Side-chain swaps in a nanobody designed against CbpM

The target is the chaperone modulatory protein CbpM from Rhodobacterales.

Target sequence: MKPATVQTAVVVSLSLDELCRFCQADRNWIIDLVEHGVLEPEGASVQSWQFHSVSIARAKKARRLNRDLGVNTAGVALVLDLLAEREEMLRRLAVLGDG

Starting nanobody, numbered sequentially rather than by an antibody scheme: QVQLVESGGGSVQAGGSLRLSCAASGSISDDSIMGWYRQAPGKQRELVAAIITIEEMQYADFVKGRFTISRDNAKNTVYLQMNSLKPEDTAVYYCKAEVFGDGTAGGIRNYWGQGTQVTVSS

In silico complex, binder last:
């Protein structure tokens, strides 16, 4: 489905090209992130992809890992998974601390 | 916590101009996405304009060059200059900030202002 005539009520969405510009990243690099499950755009094809808040945030994080540390896309997927696990563990610890 | 306070709304005759301001309290990074949305009675809230980076903006089709969004990071303020106003622009205008979390695996926080009324009479 193409939402060309419908404005989002709540959230900015970026096309693939817009996300590449936002992250200062190559098109194939962003596609690789999608293939690794790092990003989950809406849309049936690359040309119709729309990236929303969560994917935009993850793409920014992925780009920082790649640019600053040289982590490739497979490594980004692993690091982001580990960070998510760490956040969950910290959240569980905070609940136990509240007791 | 970030609080957004809109100002600059009011009543104006068709063809007139208004400048909306959205001042943010709290820490907002340069890479936050800031935008203006509006909601007319009986309609869904819709995007008016967003500033993605200082050099990259998105505008809804109905804007047609009449509005300009800008951002002053030193003042933590986003502006919407509205020119050639039409009665159909009558709505409550809301400021929104999408703030990307630090140290998280893709965290984002959304903040909304309380809204400012814009009324355009014929």

All structures and outcomes here are computed predictions, and none rests on a binding measurement.

1. The first mutant combines Ala50→Met in CDR2 with Ala105→Phe in CDR3, and in silico it underperforms the starting design, which serves as the baseline. Ala50 only grazes the target's Val12, while Ala105 rests against the target's Leu80. With the larger side chains, the nanobody cannot be placed reliably. Crowding is a plausible cause, but neither swap can be blamed alone.

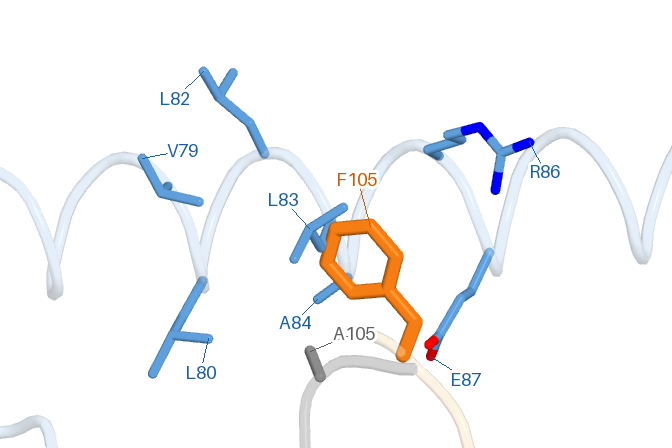
Ala105→Phe, laid onto the earlier pose near target Leu80, Leu83, Ala84 and Glu87, with the old side chain gray, the new one orange and target residues blue. In every panel, a dashed line is a polar contact in that particular model; a bond that most other predictions lack is treated as absent in the text.

2. Glu56→Asn, in CDR2, outperforms the baseline in silico and is carried forward. Glutamate forms a salt bridge with target Arg21, whereas the shorter, neutral asparagine only brushes target Leu14 and Glu18. The pose shifts, bringing binder Ile52 against target Val12 and binder Asp102 into a salt bridge with target Arg64. These new contacts probably repay the lost charge pair.

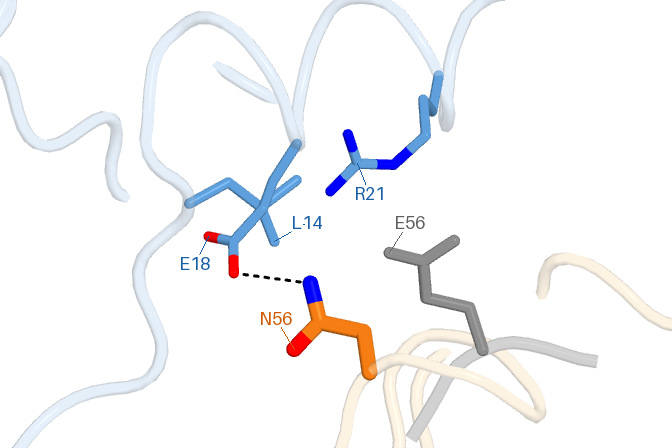
Glu56→Asn beside target Leu14, Glu18 and Arg21.

3. With Asn56→Ser and Gln58→Val together in CDR2, the mutant underperforms by a wide computed margin. In the baseline, Asn56 lightly touches target Leu14 and Glu18, and Gln58 hydrogen-bonds to the backbone of target Ser13. The mutant has no dependable pose. A valine side chain cannot make that bond, though the serine may also contribute to the loss.

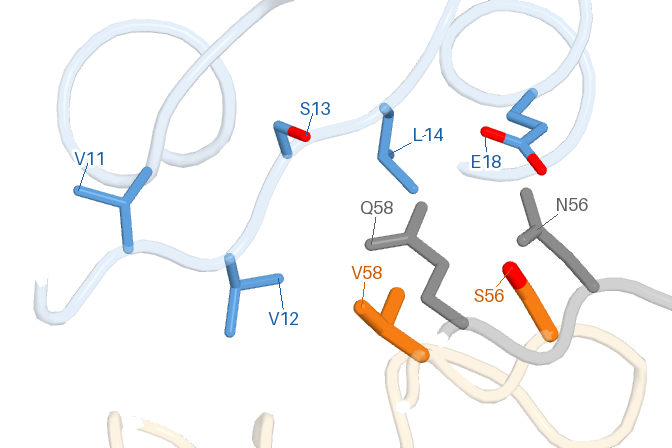
Gln58→Val and Asn56→Ser with target Val11, Val12, Ser13, Leu14 and Glu18.

4. The single swap Gln58→Leu also greatly underperforms in silico. Leucine is close to glutamine in size but lacks the amide that bonds to the backbone of target Ser13, and again the placement of the nanobody is uncertain. Since both hydrophobic replacements accompany large losses, this position appears to need its hydrogen bond.

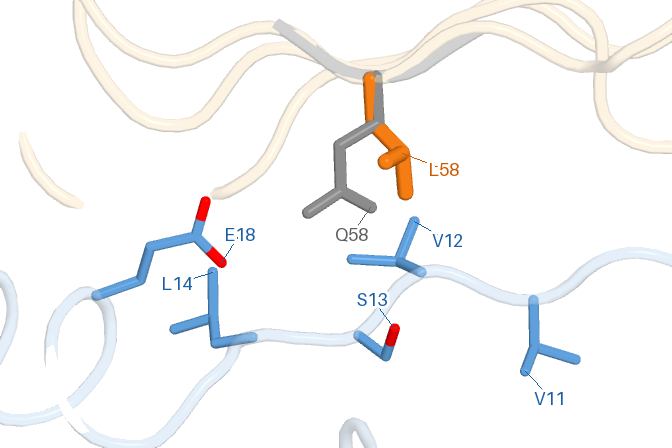
Gln58→Leu, laid onto the earlier pose near target Val12, Ser13, Leu14 and Glu18.

5. In CDR1, Asp31→Tyr underperforms the baseline severely in silico. Aspartate lies against target Lys60 and forms a salt bridge with it. Tyrosine removes the charge and adds a bulky ring, and either change could be responsible, as the mutant yields no trustworthy pose to inspect.

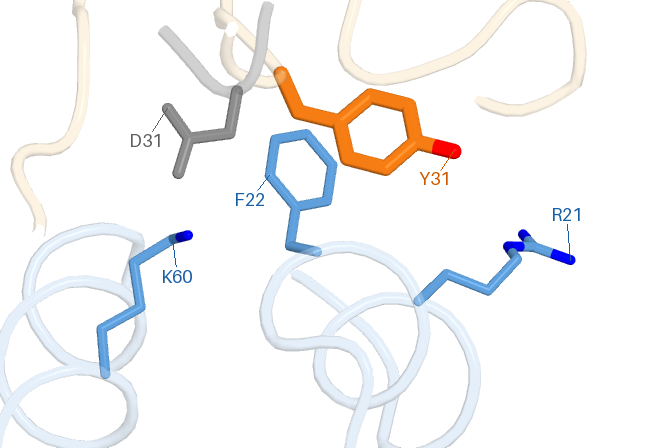
Asp31→Tyr among target Arg21, Phe22 and Lys60.

6. The CDR3 swap Gly106→Asp outperforms in silico and becomes part of the baseline. Glycine has no lasting contact with the target, while aspartate lightly meets target Val54, Ala57 and Arg58. Binder Thr104 and Ala105 gain backbone hydrogen bonds to target Lys61 and Glu87, respectively, and binder Tyr59 settles against target Val6. An acid suits the nearby arginine, and replacing a flexible glycine may also steady the loop.

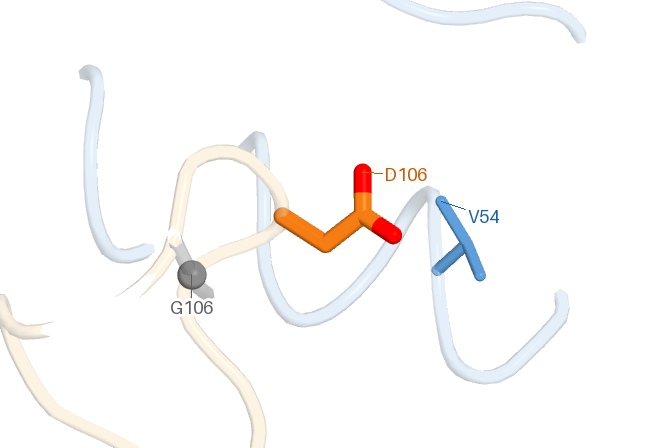
Gly106→Asp near target Val54, with the old binder laid onto the new pose.

7. Next door, Ala105→Thr gives a mutant that underperforms heavily in silico. Alanine nestles against Leu83, Ala84 and Glu87 on a target helix and makes backbone hydrogen bonds to target Lys61 and Glu87. Threonine retains only the bond to Lys61. The pose shifts, and the binder's framework residue Leu47 loses target Ala9, Val11 and Val12. The branched side chain seems too large for this close approach.

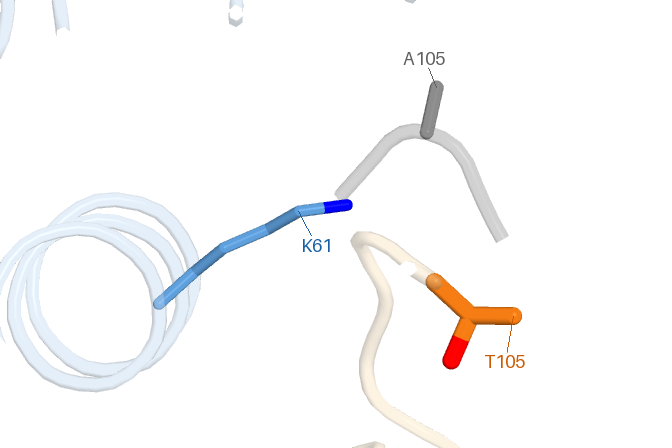
Ala105→Thr and target Lys61, with the old binder laid onto the new pose.

8. Ile52→Val and Met57→Ile, both in CDR2, together outperform the baseline in silico, and both are kept. Val52 retains isoleucine's contacts with target Val12 and Leu14 but gives up Phe22. Ile57 keeps methionine's main-chain hydrogen bond with target Thr5, adds one with Gln7 and leans on Ala4. Elsewhere, binder Asp31 gains target Phe22, and binder Thr53 gains target Leu14. Isoleucine favors an extended backbone and may improve pairing with the target's strand, but the swaps' separate contributions are unknown.

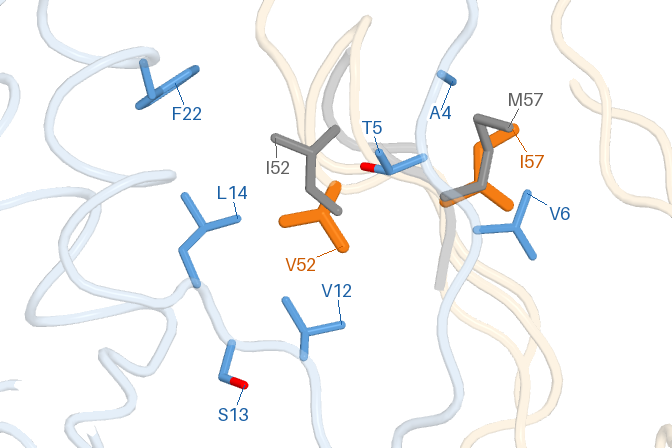
Met57→Ile and Ile52→Val with target Ala4, Thr5, Val12, Leu14 and Phe22.

9. Against this new baseline, Asn56→Met underperforms in silico. Asparagine by now sits against target Leu14 and hydrogen-bonds to target Glu18, whereas methionine simply lies against Glu18. In the shifted pose, binder Ile33 and Val52 reach target Phe22 while binder Asp31 leaves it, and binder Ile33 and Leu47 lose target Val12 and Ala9, respectively. A compact amide probably suits this acidic neighbor better than a long nonpolar chain.

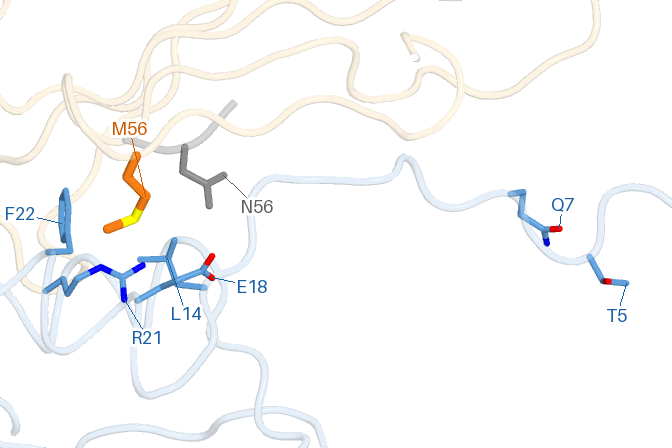
Asn56→Met near target Leu14, Glu18, Arg21 and Phe22.

10. Ile54→Ala, in CDR2, performs about level with the baseline in silico and is not adopted. Both side chains make only glancing contact with target Ala4, which suggests that the bulk of isoleucine contributes little to the interface.

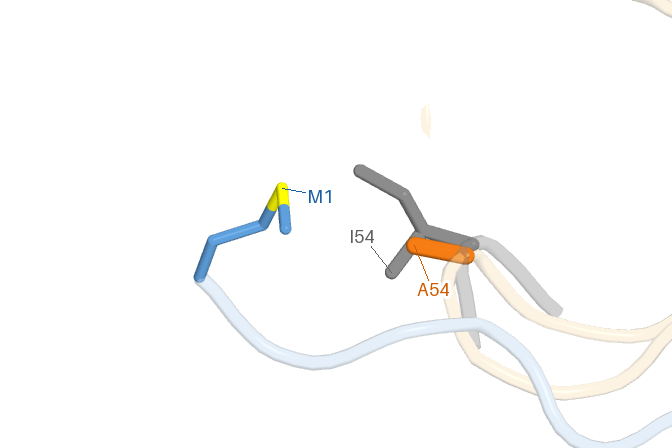
Ile54→Ala and target Met1.

11. Shortening a CDR3 side chain by Ile108→Val makes the mutant underperform in silico. Isoleucine covers target Ser53 and Ala57, but valine reaches only Ala57. Farther away, binder Val52 trades target Val12 for Phe22, and binder Asp31 and Thr53 lose target Phe22 and Leu14, respectively. The extra carbon of isoleucine apparently helps seat the loop on the helix.

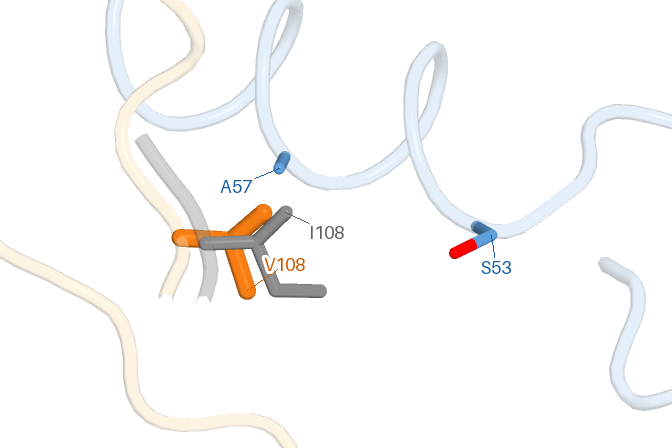
Ile108→Val facing target Ser53 and Ala57.

12. The CDR2 mutant Val52→Asn underperforms by a large margin in silico. Valine rests on a hydrophobic patch formed by target Val12 and Leu14, and with asparagine no convincing arrangement of the complex emerges. The likely cost is burying a polar amide against side chains that cannot hydrogen-bond to it, where both isoleucine and valine fit.

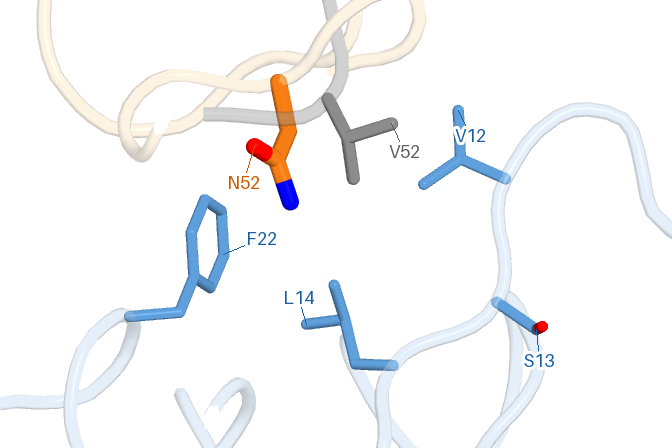
Val52→Asn beside target Val12, Ser13, Leu14 and Phe22.

13. With Asp106→Trp in CDR3, the design strongly underperforms in silico. In the current baseline, aspartate contacts target Val54 and forms a salt bridge with target Arg58. Tryptophan lies instead against target Lys61, Leu83, Ala84 and Glu87, while binder Thr104 loses its backbone bond to Lys61 and binder Ala105 loses Ala84. The ring seems to intrude on its neighbors' site while also forfeiting the charge pair.

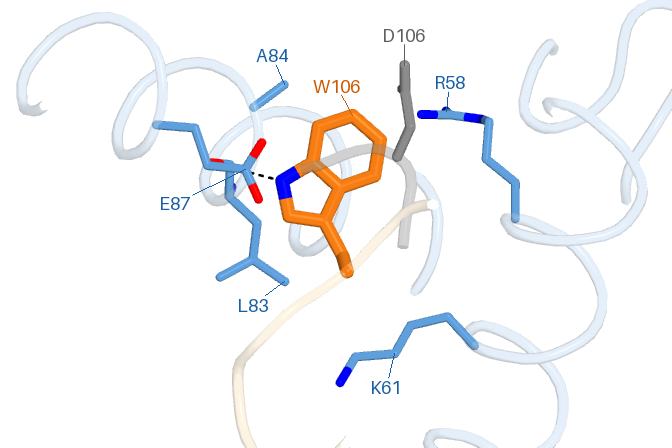
Asp106→Trp with target Arg58, Lys61, Leu83, Ala84 and Glu87, the old binder laid onto the new pose.

14. A mutant carrying Phe100→Met and Ala105→Tyr in CDR3 underperforms sharply in silico. Phenylalanine spans target Phe22, Ile56, Ala57 and Lys60, of which methionine keeps only Ile56 and Ala57. Tyrosine still touches target Glu87 but loses alanine's backbone bonds and its contacts with target Leu83 and Ala84. Binder Gly103 gains a backbone bond to target Lys61, and binder Asp106 leaves target Val54 for Lys61. Both swapped sites lose contacts, so the damage cannot be assigned to either.

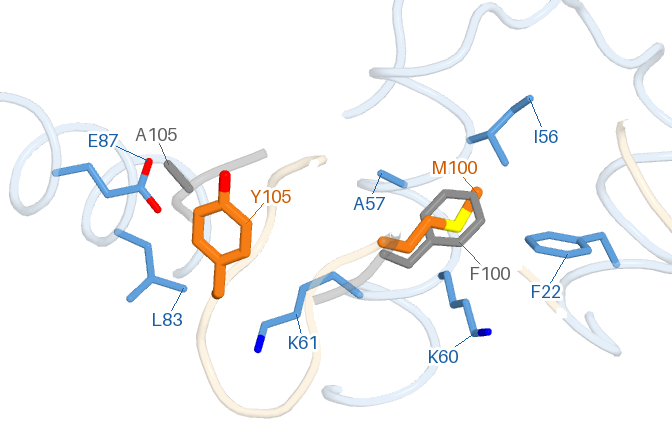
Phe100→Met and Ala105→Tyr among target Phe22, Ile56, Ala57, Lys60, Lys61, Leu83 and Glu87.

15. Glu55→Asp, in CDR2, roughly matches the baseline in silico, and glutamate stays. The shorter acid keeps the main-chain hydrogen bond with target Thr5 but loses the salt bridge with target Arg21. That bridge therefore seems to add little to predicted binding.

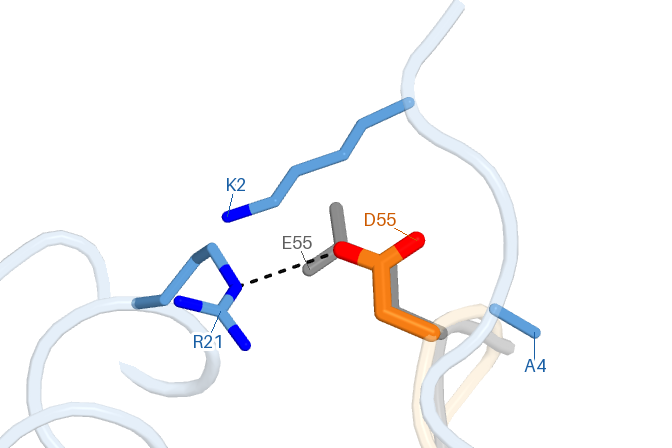
Glu55→Asp near target Lys2, Ala4 and Arg21.

16. Pairing Ile54→Pro in CDR2 with Arg109→Glu in CDR3 produces a mutant that greatly underperforms in silico. Proline loses a faint contact with target Ala4, and neither residue at binder position 109 steadily engages the target. Binder Ile57 loses target Ala4 and its main-chain bond with Gln7, and binder Thr53 loses target Leu14, although binder Ile33, Asn56 and Phe100 gain contacts. Proline may distort the strand pairing, but the charge reversal could matter as well.

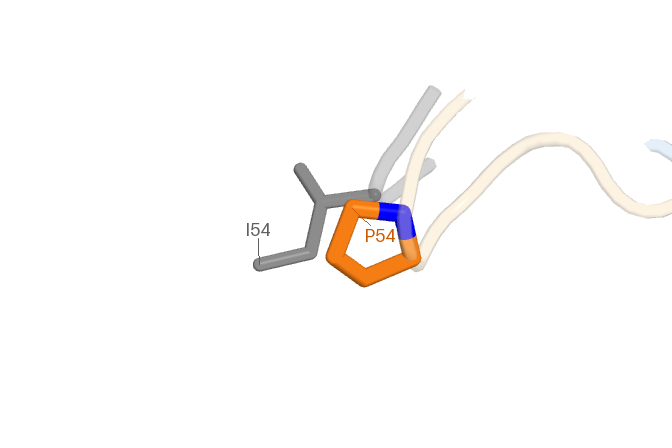
Ile54→Pro, with the old binder laid onto the new pose and no target residue close enough to draw.

17. Gly107→Asn, in CDR3, underperforms the baseline in silico. Glycine skims target Ala57 and Lys61. Asparagine adds a hydrogen bond to Lys61, but the adjacent binder Asp106 loses its contact with target Val54. The loop may need glycine's small size or backbone freedom more than it needs the added bond.

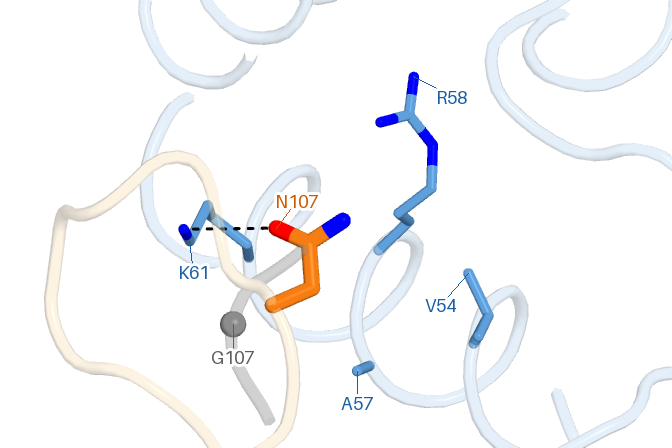
Gly107→Asn beside target Val54, Ala57, Arg58 and Lys61.

18. The CDR3 mutant Gly101→Thr outperforms in silico and becomes the baseline. Neither glycine nor threonine makes persistent contact with the target, so the contacts do not explain the gain. A less flexible loop is one possibility.

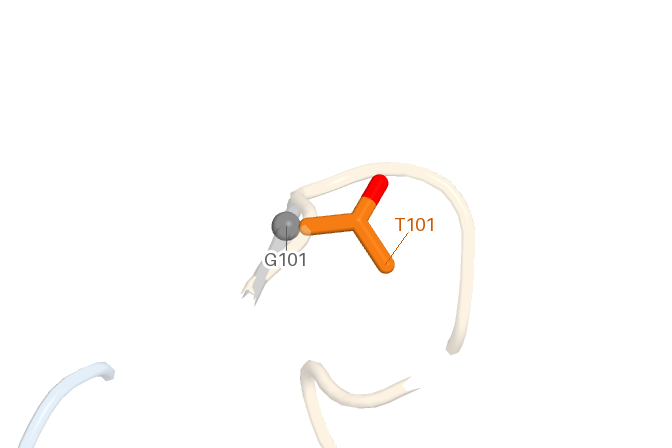
Gly101→Thr, with no target residue close enough to draw.

19. With Glu55→Met in CDR2, computed performance is essentially unchanged, and the swap is not kept. Methionine exchanges the salt bridge with target Arg21 for a contact with target Lys2, while the main-chain bond with target Thr5 persists. As with aspartate, the result suggests that the side chain here is of minor importance.

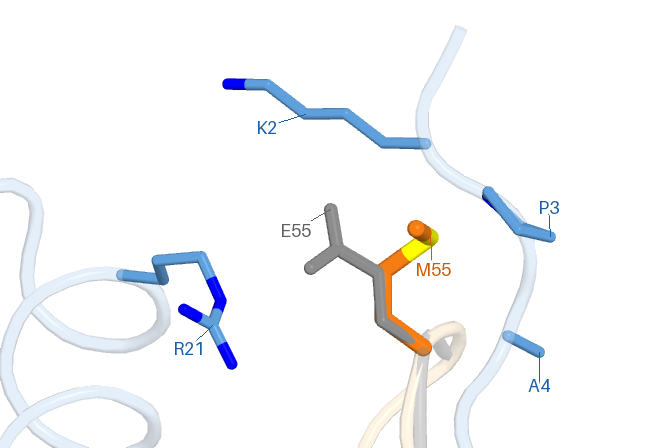
Glu55→Met near target Lys2, Pro3, Ala4 and Arg21.

The best design overall is mutant 18, which carries Ile52→Val, Glu56→Asn, Met57→Ile, Gly101→Thr and Gly106→Asp. It far outperforms the starting nanobody in silico, and its interface is predicted with confidence.

Final sequence: QVQLVESGGGSVQAGGSLRLSCAASGSISDDSIMGWYRQAPGKQRELVAAIVTIENIQYADFVKGRFTISRDNAKNTVYLQMNSLKPEDTAVYYCKAEVFTDGTADGIRNYWGQGTQVTVSS

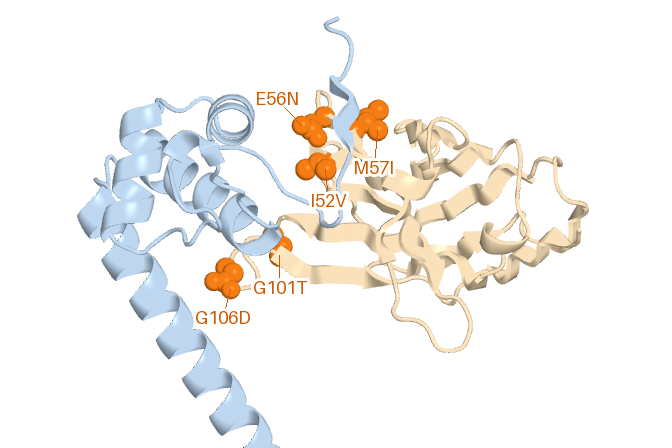
The final complex, with the target pale blue, the binder pale orange and the side chains that differ from the start as orange spheres.

The predictions favor a binder that pairs CDR2 with the target's N-terminal strand and lays CDR3 against its helices. Binder Glu55, Ile57 and Tyr59 make main-chain hydrogen bonds along target Thr5, Gln7 and Ala9, while framework Leu47 covers target Ala9 to Val11. Nearby, the preferred binder side chains are a compact hydrophobic one at 52 for target Val12 and Leu14, asparagine at 56 for target Glu18, and glutamine at 58 for the backbone of target Ser13.

On the helices, the models favor acids opposite the target's basic residues: binder Asp31 with Lys60, Asp106 with Arg58 and, judging from its contact alone, Asp102 with Arg64. Binder Phe100 and Ile108 supply hydrophobic contact around target Ala57, although Phe100 is never swapped on its own. CDR3 fares best with alanine at 105, glycine at 107 and, for reasons that remain unclear, threonine at 101.

The changes to avoid, by these predictions, are added bulk at binder positions 105 and 107, aromatic rings in place of the acids at 31 and 106, a polar residue at 52, nonpolar residues at 56 and 58, and a shorter side chain at 108. There is more freedom at 55, which accepts aspartate or methionine, and at 54, which accepts alanine, although proline there remains suspect.